The target is the "PC4 and SFRS1-interacting protein binding, transcriptional co-activator" domain from an unclassified Caudoviricetes virus.

Target sequence: MGGRGGAGGGAGTGGGFKLPTLSGSEKQVSWAKDILTHPYDIMGSWAKSFERQADAFDKGGKGYGAAERQTADAYKAAQKRYAQEVKSLGKMFPSGMKASQVIDMKPRISDMANYIIKDEYKKRKINPLNAQKV

Starting minibinder: MSLIEMLDQAKTPEELERVIDEIGRRVPTEKARDFLEMVRRILKKKPVSLQFLIIALQFFVQEEESQ

The predicted pose of the binder on its target:
């Protein structure tokens, strides 16, 4: 049971995650939606996890969770950027995308998500080799 | 070399521009010209991820090849 979810959609950034129009069998469309949605959901989950770690460390002393908070911020930014790039993809193909082609491109979609995460790490001077992989 | 393989090998904006040029040569239609012009404009407009453009180009190429 894949989590549906607004794990990262909250902070007033222009709404939730919007999928492209997809065509194909019901099973193909569901599968393609999961492929596109998973990086968004997992980045949100990672952002929350690091935020909780940061909060816990801060109870031990001012600024003790700073590194974890920077990491959480990287995943929040990555999630927002990923959502914007998926939305842009839908706008480039307004009549729709074949679900079978999205399924075939799963490795490229993972690569896009991982590139975005590593780029947000680099911007914050966090070692990108420590980035979680989608 | 297929267009998909060329997309796999593009690692820089300059390499991707060469693939875009090759797509234009192999698919010399007005539809392709318009789509590729849009992609070139986005490519110049950083901060778009290169991977996003590669995905868009692959989808376009696969649609054209299935016609």
């Amino acid at each position: 049971m894949g989590g549906r979810g607004g794990a990262g959609g909250g902070a007033g950034t222009g709404g939730g995650f919007k999928l492209p129009t997809l065509s194909g069998s019901e099973k193909q469309v569901s599968w393609a939606k999961d492929i596109l949605t998973h990086p968004y959901d997992i980045m949100g989950s990672w952002a929350k996890s690091f935020e909780r770690q940061a909060d816990a460390f801060d109870k031990g002393g001012k600024g003790y969770g700073a590194a974890e908070r920077q990491t959480a911020d990287a995943y929040k930014a990555a999630q927002k950027r990923y959502a914007q790039e998926v939305k842009s993809l839908g706008k480039m193909f307004p009549s729709g995308m074949k679900a079978s082609q999205v399924i075939d491109m799963k490795p490229r979609i993972s690569d896009m998500a991982n590139y975005i995460i590593k780029d947000e790490y680099k911007k914050r001077k966090i070692n990108p080799l420590n980035a979680q992989k989608v | 070399m297929s267009l998909i393989e060329m997309l796999d090998q593009a690692k820089t904006p300059e390499e991707l521009e060469r693939v875009i040029d090759e797509i234009g040569r192999r698919v010399p239609t007005e539809k392709a010209r318009d789509f590729l012009e849009m992609v070139r404009r986005i490519l110049k407009k950083k901060p778009v991820s290169l991977q996003f453009l590669i995905i868009a180009l692959q989808f376009f190429v696969q649609e054209e090849e299935s016609q």

All structures and mutation effects here are computed predictions, not measurements.

## Trial 1: Position 56

The first parent is the starting design. The mutation p.Ala56Met enlarges a residue in binder helix 4 that rests against target Met92 and Phe93. The modelled interaction gets much weaker. Met56 keeps Met92 but loses Phe93, and binder Phe52 shifts from target Met92 to Met112. The longer side chain probably crowds a close fit.

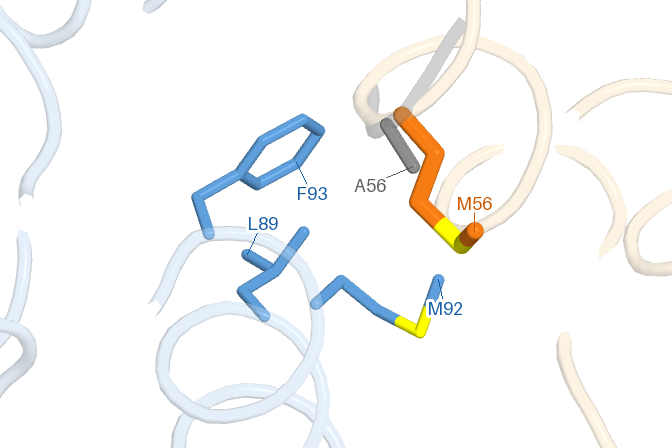
p.Ala56Met near target Leu89, Met92 and Phe93, with the old side chain gray, the new one orange and target residues blue. The close-ups each come from a single predicted structure, whose polar contacts are dashed; the description keeps to bonds found in a majority of the models.

## Trial 2: Positions 35, 59 and 62

In p.Phe35Met + p.Phe59Lys + p.Gln62Glu, helix 3's Phe35 starts against target Met92 and Phe93. On helix 4, Phe59 covers target Phe93, Met97, Gln101 and Met105, while Gln62 grazes the last two. The variant is predicted to bind far more weakly and has no reliable placement. Putting charged lysine on a largely nonpolar patch is a plausible cause, though untested alone.

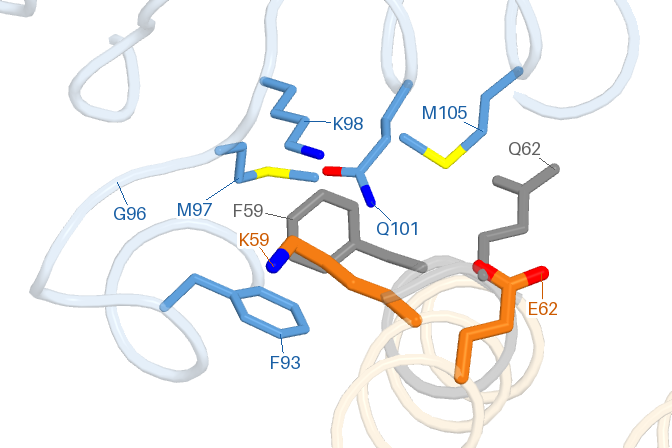
p.Phe59Lys and p.Gln62Glu near target Phe93, Met97, Gln101 and Met105.

## Trial 3: Positions 52, 60 and 62

Next comes p.Phe52Tyr + p.Phe60Trp + p.Gln62Phe, all in helix 4. Phe52 lies against target Glu85, Ser88, Leu89 and Met92; Phe60 skims target Phe93, and Gln62 skims Gln101 and Met105. The set is predicted to be very harmful. Trp60 and Phe62 settle onto target Phe93 and Gln101, respectively, but Tyr52 loses Met92, and binder Ser49 loses its backbone hydrogen bond to target Glu85. The added bulk may displace the helix.

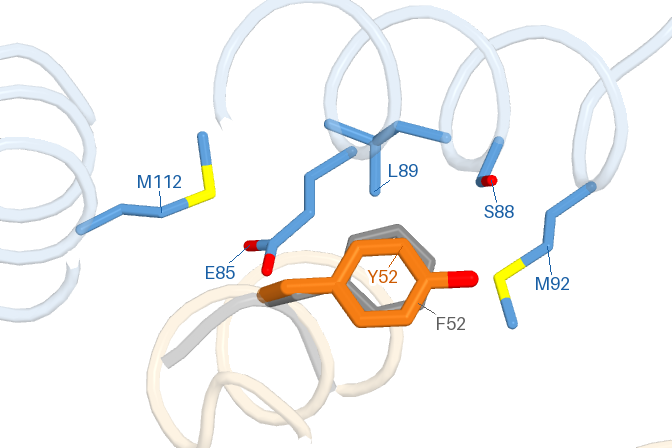
p.Phe52Tyr near target Glu85, Ser88, Leu89 and Met92.

## Trial 4: Positions 8, 48, 59 and 63

This trial applies p.Asp8Glu + p.Val48Ala + p.Phe59Met + p.Glu63Asp. Helix 1's Asp8 forms a salt bridge with target Arg108, loop residue Val48 brushes target Glu85, and Phe59 covers the patch around target Phe93. Glu63 pairs with target Lys98 and hydrogen-bonds to Gln101.

The modelled interaction weakens. Asp63 keeps both polar links and Ala48 remains marginal, but Glu8 loses the salt bridge, Met59 loses target Met105, and Ser49's backbone bond disappears. Even conservative swaps can apparently disturb interface geometry.

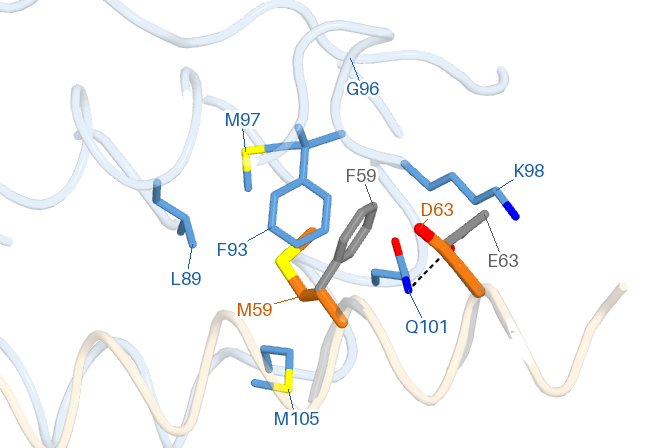
p.Phe59Met and p.Glu63Asp near target Phe93, Lys98, Gln101 and Met105.

## Trial 5: Position 52

Alone, p.Phe52Leu replaces the ring lying against target Glu85, Ser88, Leu89 and Met92. It is predicted to be helpful, and this variant becomes the parent. Leu52 contacts target Glu85, Leu89 and Met112, while binder Phe35 and Ala56 lose Met92. A compact, branched side chain probably fits between these target helices better than a rigid ring.

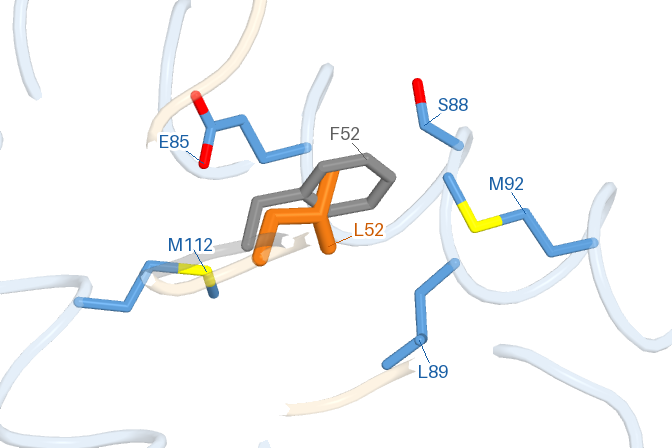
p.Phe52Leu near target Glu85, Leu89, Met92 and Met112.

## Trial 6: Positions 49, 51 and 55

The mutations are p.Ser49Tyr + p.Gln51Asn + p.Ile55Lys. Loop residue Ser49 hydrogen-bonds to target Glu85 and touches Tyr115. In helix 4, Gln51 meets target Asp111, Met112 and Tyr115, and Ile55 nestles among target Leu89, Arg108, Ile109 and Met112. Predicted binding is much weaker, and the binder's position becomes uncertain. Lys55 would bring positive charge into a greasy site beside an arginine, although losing the serine hydroxyl may also matter.

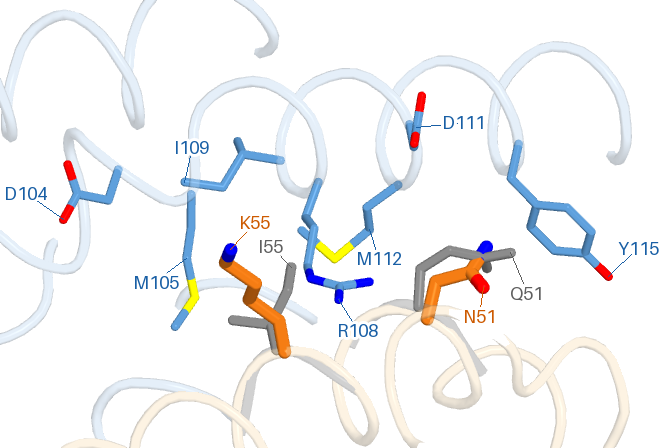
p.Ile55Lys and p.Gln51Asn, laid onto the parent's pose, near target Arg108, Ile109, Met112 and Tyr115.

## Trial 7: Position 56

With p.Ala56Lys, a long, charged side chain replaces the methyl group touching target Phe93. The modelled interaction weakens sharply, leaving no dependable arrangement to inspect. Since uncharged methionine also fared poorly, size probably contributes alongside the cost of burying charge.

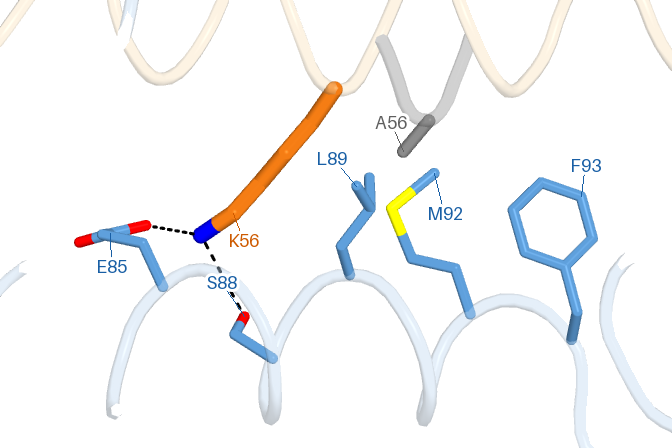
p.Ala56Lys near target Leu89, Met92 and Phe93.

## Trial 8: Positions 49, 55, 59 and 63

The set p.Ser49Thr + p.Ile55Gln + p.Phe59Met + p.Glu63Met spans the interface. Ser49 bonds to target Glu85, Ile55 sits by target Ile109 and Met112, Phe59 lies between target Phe93 and Met105, and Glu63 touches target Lys98. Together they are predicted to be very harmful, and no convincing complex emerges. A polar amide at 55 may be costly, as may removing the acid beside the target's lysine.

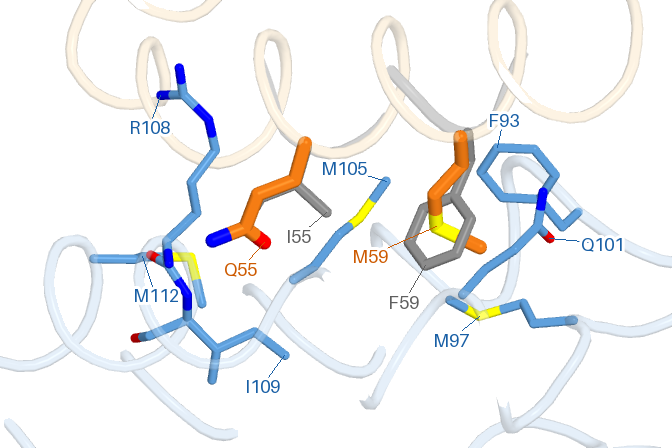
p.Phe59Met and p.Ile55Gln near target Phe93, Met105, Ile109 and Met112.

## Trial 9: Positions 7, 35, 52 and 53

In p.Leu7Phe + p.Phe35His + p.Leu52Gly + p.Leu53Tyr, the outgoing Leu7 and Leu53 only graze target Arg108 and Met92, respectively. Phe35 contacts target Phe93, and Leu52 contacts target Glu85, Leu89 and Met112. This variant is expected to bind far more weakly and cannot be placed reliably. Glycine is a likely contributor because it both removes packing and destabilizes helices.

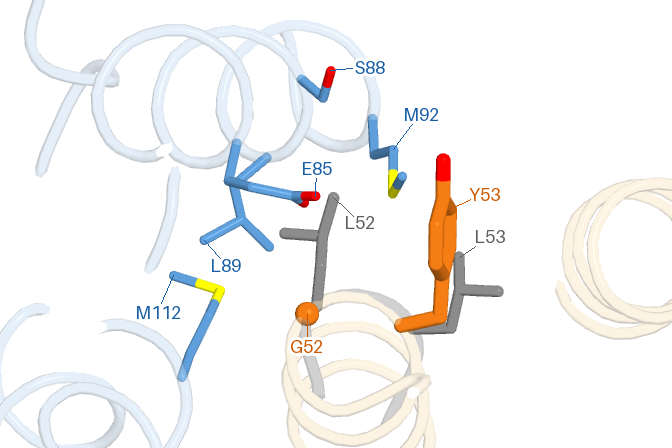
p.Leu52Gly and p.Leu53Tyr near target Glu85, Leu89, Met92 and Met112.

## Trial 10: Positions 51, 55 and 59

Along helix 4, p.Gln51Glu + p.Ile55Lys + p.Phe59Thr alters residues facing target Asp111 and Tyr115, Ile109 and Met112, and Phe93 and Met105, respectively. The modelled interaction is much weaker, with no trustworthy pose. Added charge and lost hydrophobic surface probably leave the target's nonpolar strip poorly matched.

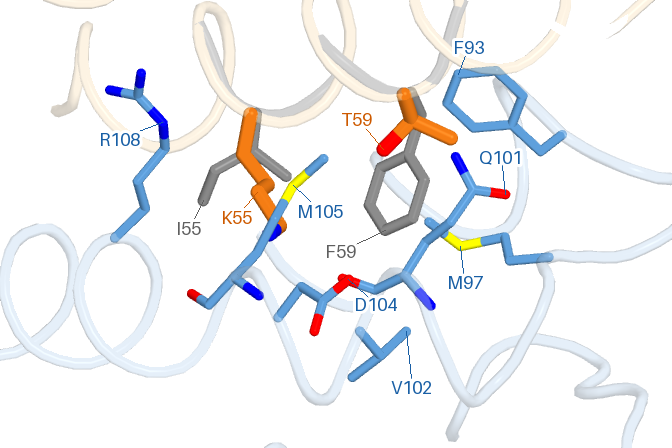
p.Phe59Thr and p.Ile55Lys, laid onto the parent's pose, near target Phe93, Met105 and Arg108.

## Trial 11: Positions 7, 35, 47 and 63

Here the combination is p.Leu7Glu + p.Phe35Tyr + p.Pro47Gln + p.Glu63Asp. Leu7 brushes target Arg108, loop residue Pro47 brushes target Glu85, and Phe35 and Glu63 meet target Phe93 and Lys98, respectively. Predicted binding weakens greatly. Tyr35 keeps its contact and Asp63 forms a salt bridge with Lys98, while Glu7 and Gln47 make no lasting target contact. The contacts do not explain so large a drop; the binder's own fold may suffer.

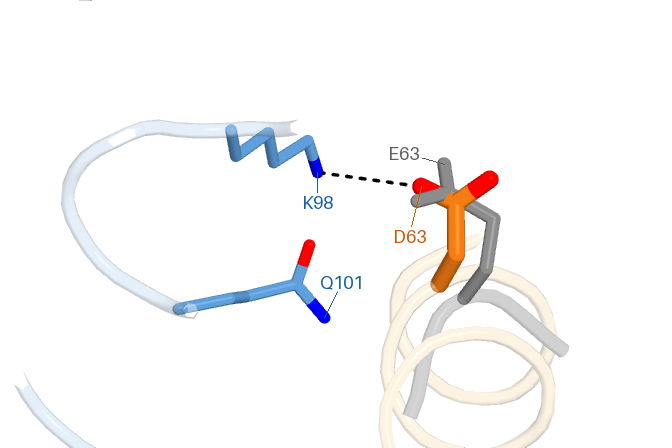
p.Glu63Asp near target Lys98 and Gln101.

## Trial 12: Positions 58, 59 and 62

Helix 4 receives p.Gln58Met + p.Phe59Ile + p.Gln62Lys. Gln58 touches target Met105 and hydrogen-bonds to Arg108. Phe59 contacts target Phe93, Met97, Gln101, Val102 and Met105, and Gln62 hydrogen-bonds to target Gln101.

The variant is predicted to bind more tightly and becomes the parent. Met58 lies against target Met105 and Arg108, Ile59 retains Phe93, Gln101 and Met105, and Lys62 also reaches Met105. Nonpolar packing around that methionine may outweigh the lost hydrogen bonds, though no single mutation can be credited.

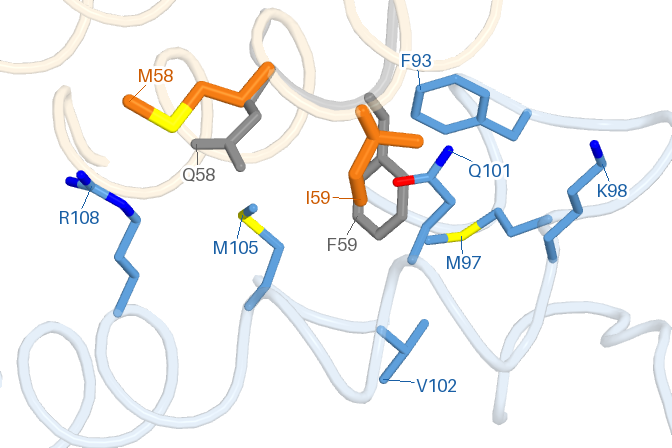
p.Phe59Ile and p.Gln58Met near target Phe93, Gln101, Met105 and Arg108.

## Trial 13: Positions 35, 52 and 60

The swaps are p.Phe35Leu + p.Leu52Phe + p.Phe60Leu. Phe35 rests on target Phe93, Phe60 skims it, and Leu52 touches target Glu85, Leu89 and Met112. They are predicted to be very harmful. Leu35 adds target Met92, but Leu60 loses contact, Phe52 trades Leu89 and Met112 for Ser88 and Met92, and Ser49's backbone bond goes. This fits trial 5's preference for leucine at 52, although the other swaps may contribute.

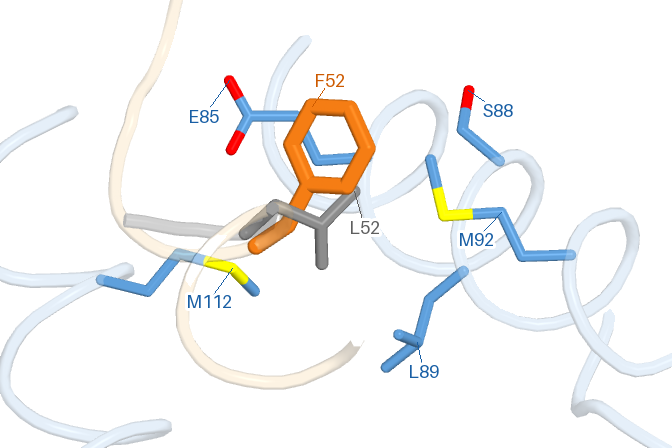
p.Leu52Phe near target Ser88, Leu89, Met92 and Met112.

## Trial 14: Position 56

The single mutation p.Ala56Trp puts a large aromatic where alanine meets target Met92 and Phe93. The modelled interaction gets far weaker. Trp56 keeps both contacts and adds Leu89, and binder Lys62 gains a salt bridge with target Asp104. Extra contacts need not mean a better fit: the ring may wedge the helices apart.

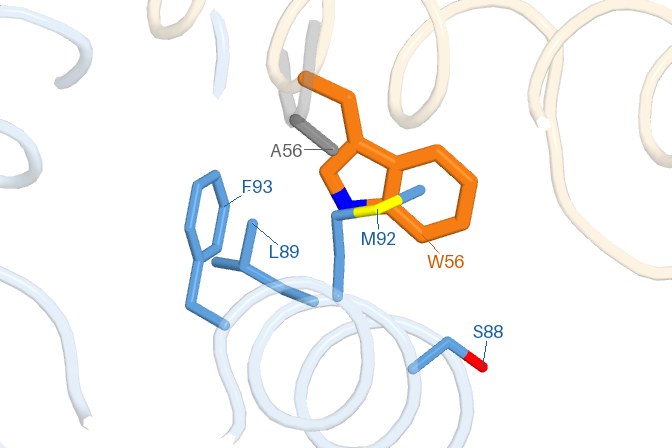
p.Ala56Trp near target Leu89, Met92 and Phe93.

## Trial 15: Positions 52, 56 and 60

In p.Leu52Tyr + p.Ala56Ile + p.Phe60Leu, the outgoing residues follow the target from Glu85, Leu89 and Met112 (Leu52) to Met92 (Ala56) and Phe93 (Ala56 and, lightly, Phe60). Much weaker binding is predicted. Tyr52 hydrogen-bonds to target Ser88 and Ile56 keeps alanine's partners, but Leu60 loses contact and binder Ile55 and Ile59 leave target Met105. Bulk at 52 and 56 may tilt the helix away.

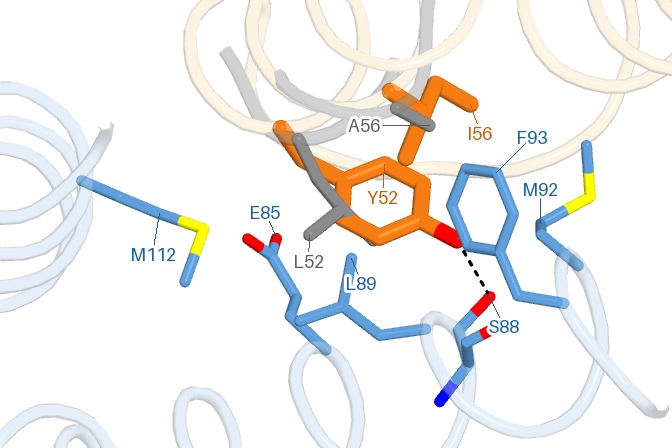
p.Leu52Tyr and p.Ala56Ile near target Ser88, Leu89, Met92 and Phe93.

## Trial 16: Positions 27, 42, 47 and 51

This trial combines p.Val27Ile + p.Ile42Leu + p.Pro47Lys + p.Gln51Leu. Loop residues Val27 and Pro47 have no lasting target contact, helix 3's Ile42 meets target Met92, and Gln51 meets target Met112 and Tyr115.

The modelled interaction gets stronger, and the set is kept. Leu42 and Leu51 retain those partners, Ile27 stays clear, and Lys47 grazes target Glu85. Leucine at 51 may suit its nonpolar neighbours better, and lysine may attract the acid, but neither effect is isolated.

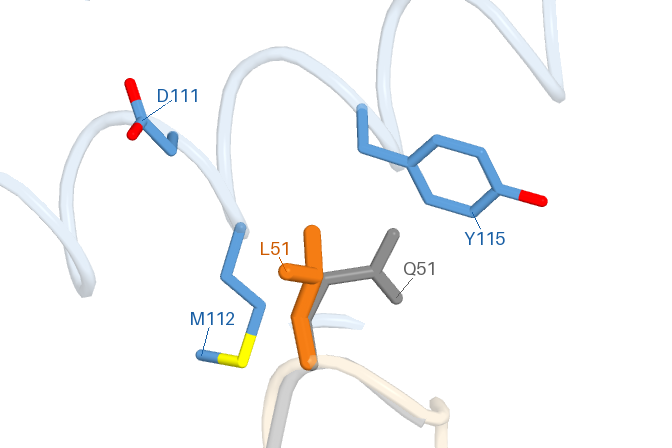
p.Gln51Leu near target Asp111, Met112 and Tyr115.

## What the predictions favor

The best design carries the mutations from trials 5, 12 and 16. It has a confidently modelled interface and is predicted to bind far more tightly than the starting design.

Final sequence: MSLIEMLDQAKTPEELERVIDEIGRRIPTEKARDFLEMVRRLLKKKKVSLLLLIIALMIFVKEEESQ

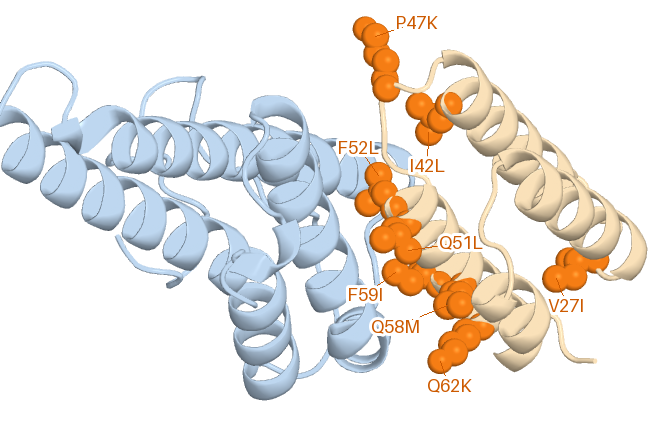
The final complex, with the target pale blue, the binder pale orange and side chains that differ from the start as orange spheres.

The predictions favor a mostly aliphatic face on binder helix 4. Leu51, Leu52, Ile55, Met58 and Ile59 cover the target's strip of Leu89, Phe93, Met105, Ile109, Met112 and Tyr115, with tiny Ala56 close against target Met92 and Phe93. Binder Phe35, Met38, Leu42, Leu53 and Phe60 add nonpolar packing around that same pair. At the edges, binder Ser49 hydrogen-bonds to target Glu85, and the acids Asp8 and Glu63 pair with target Arg108 and Lys98.

The clearest evidence, from single mutations, favors alanine at 56 over larger residues and leucine over phenylalanine at 52. Combined mutations suggest also avoiding tyrosine or glycine at 52, and polar or charged side chains at 55 and 59.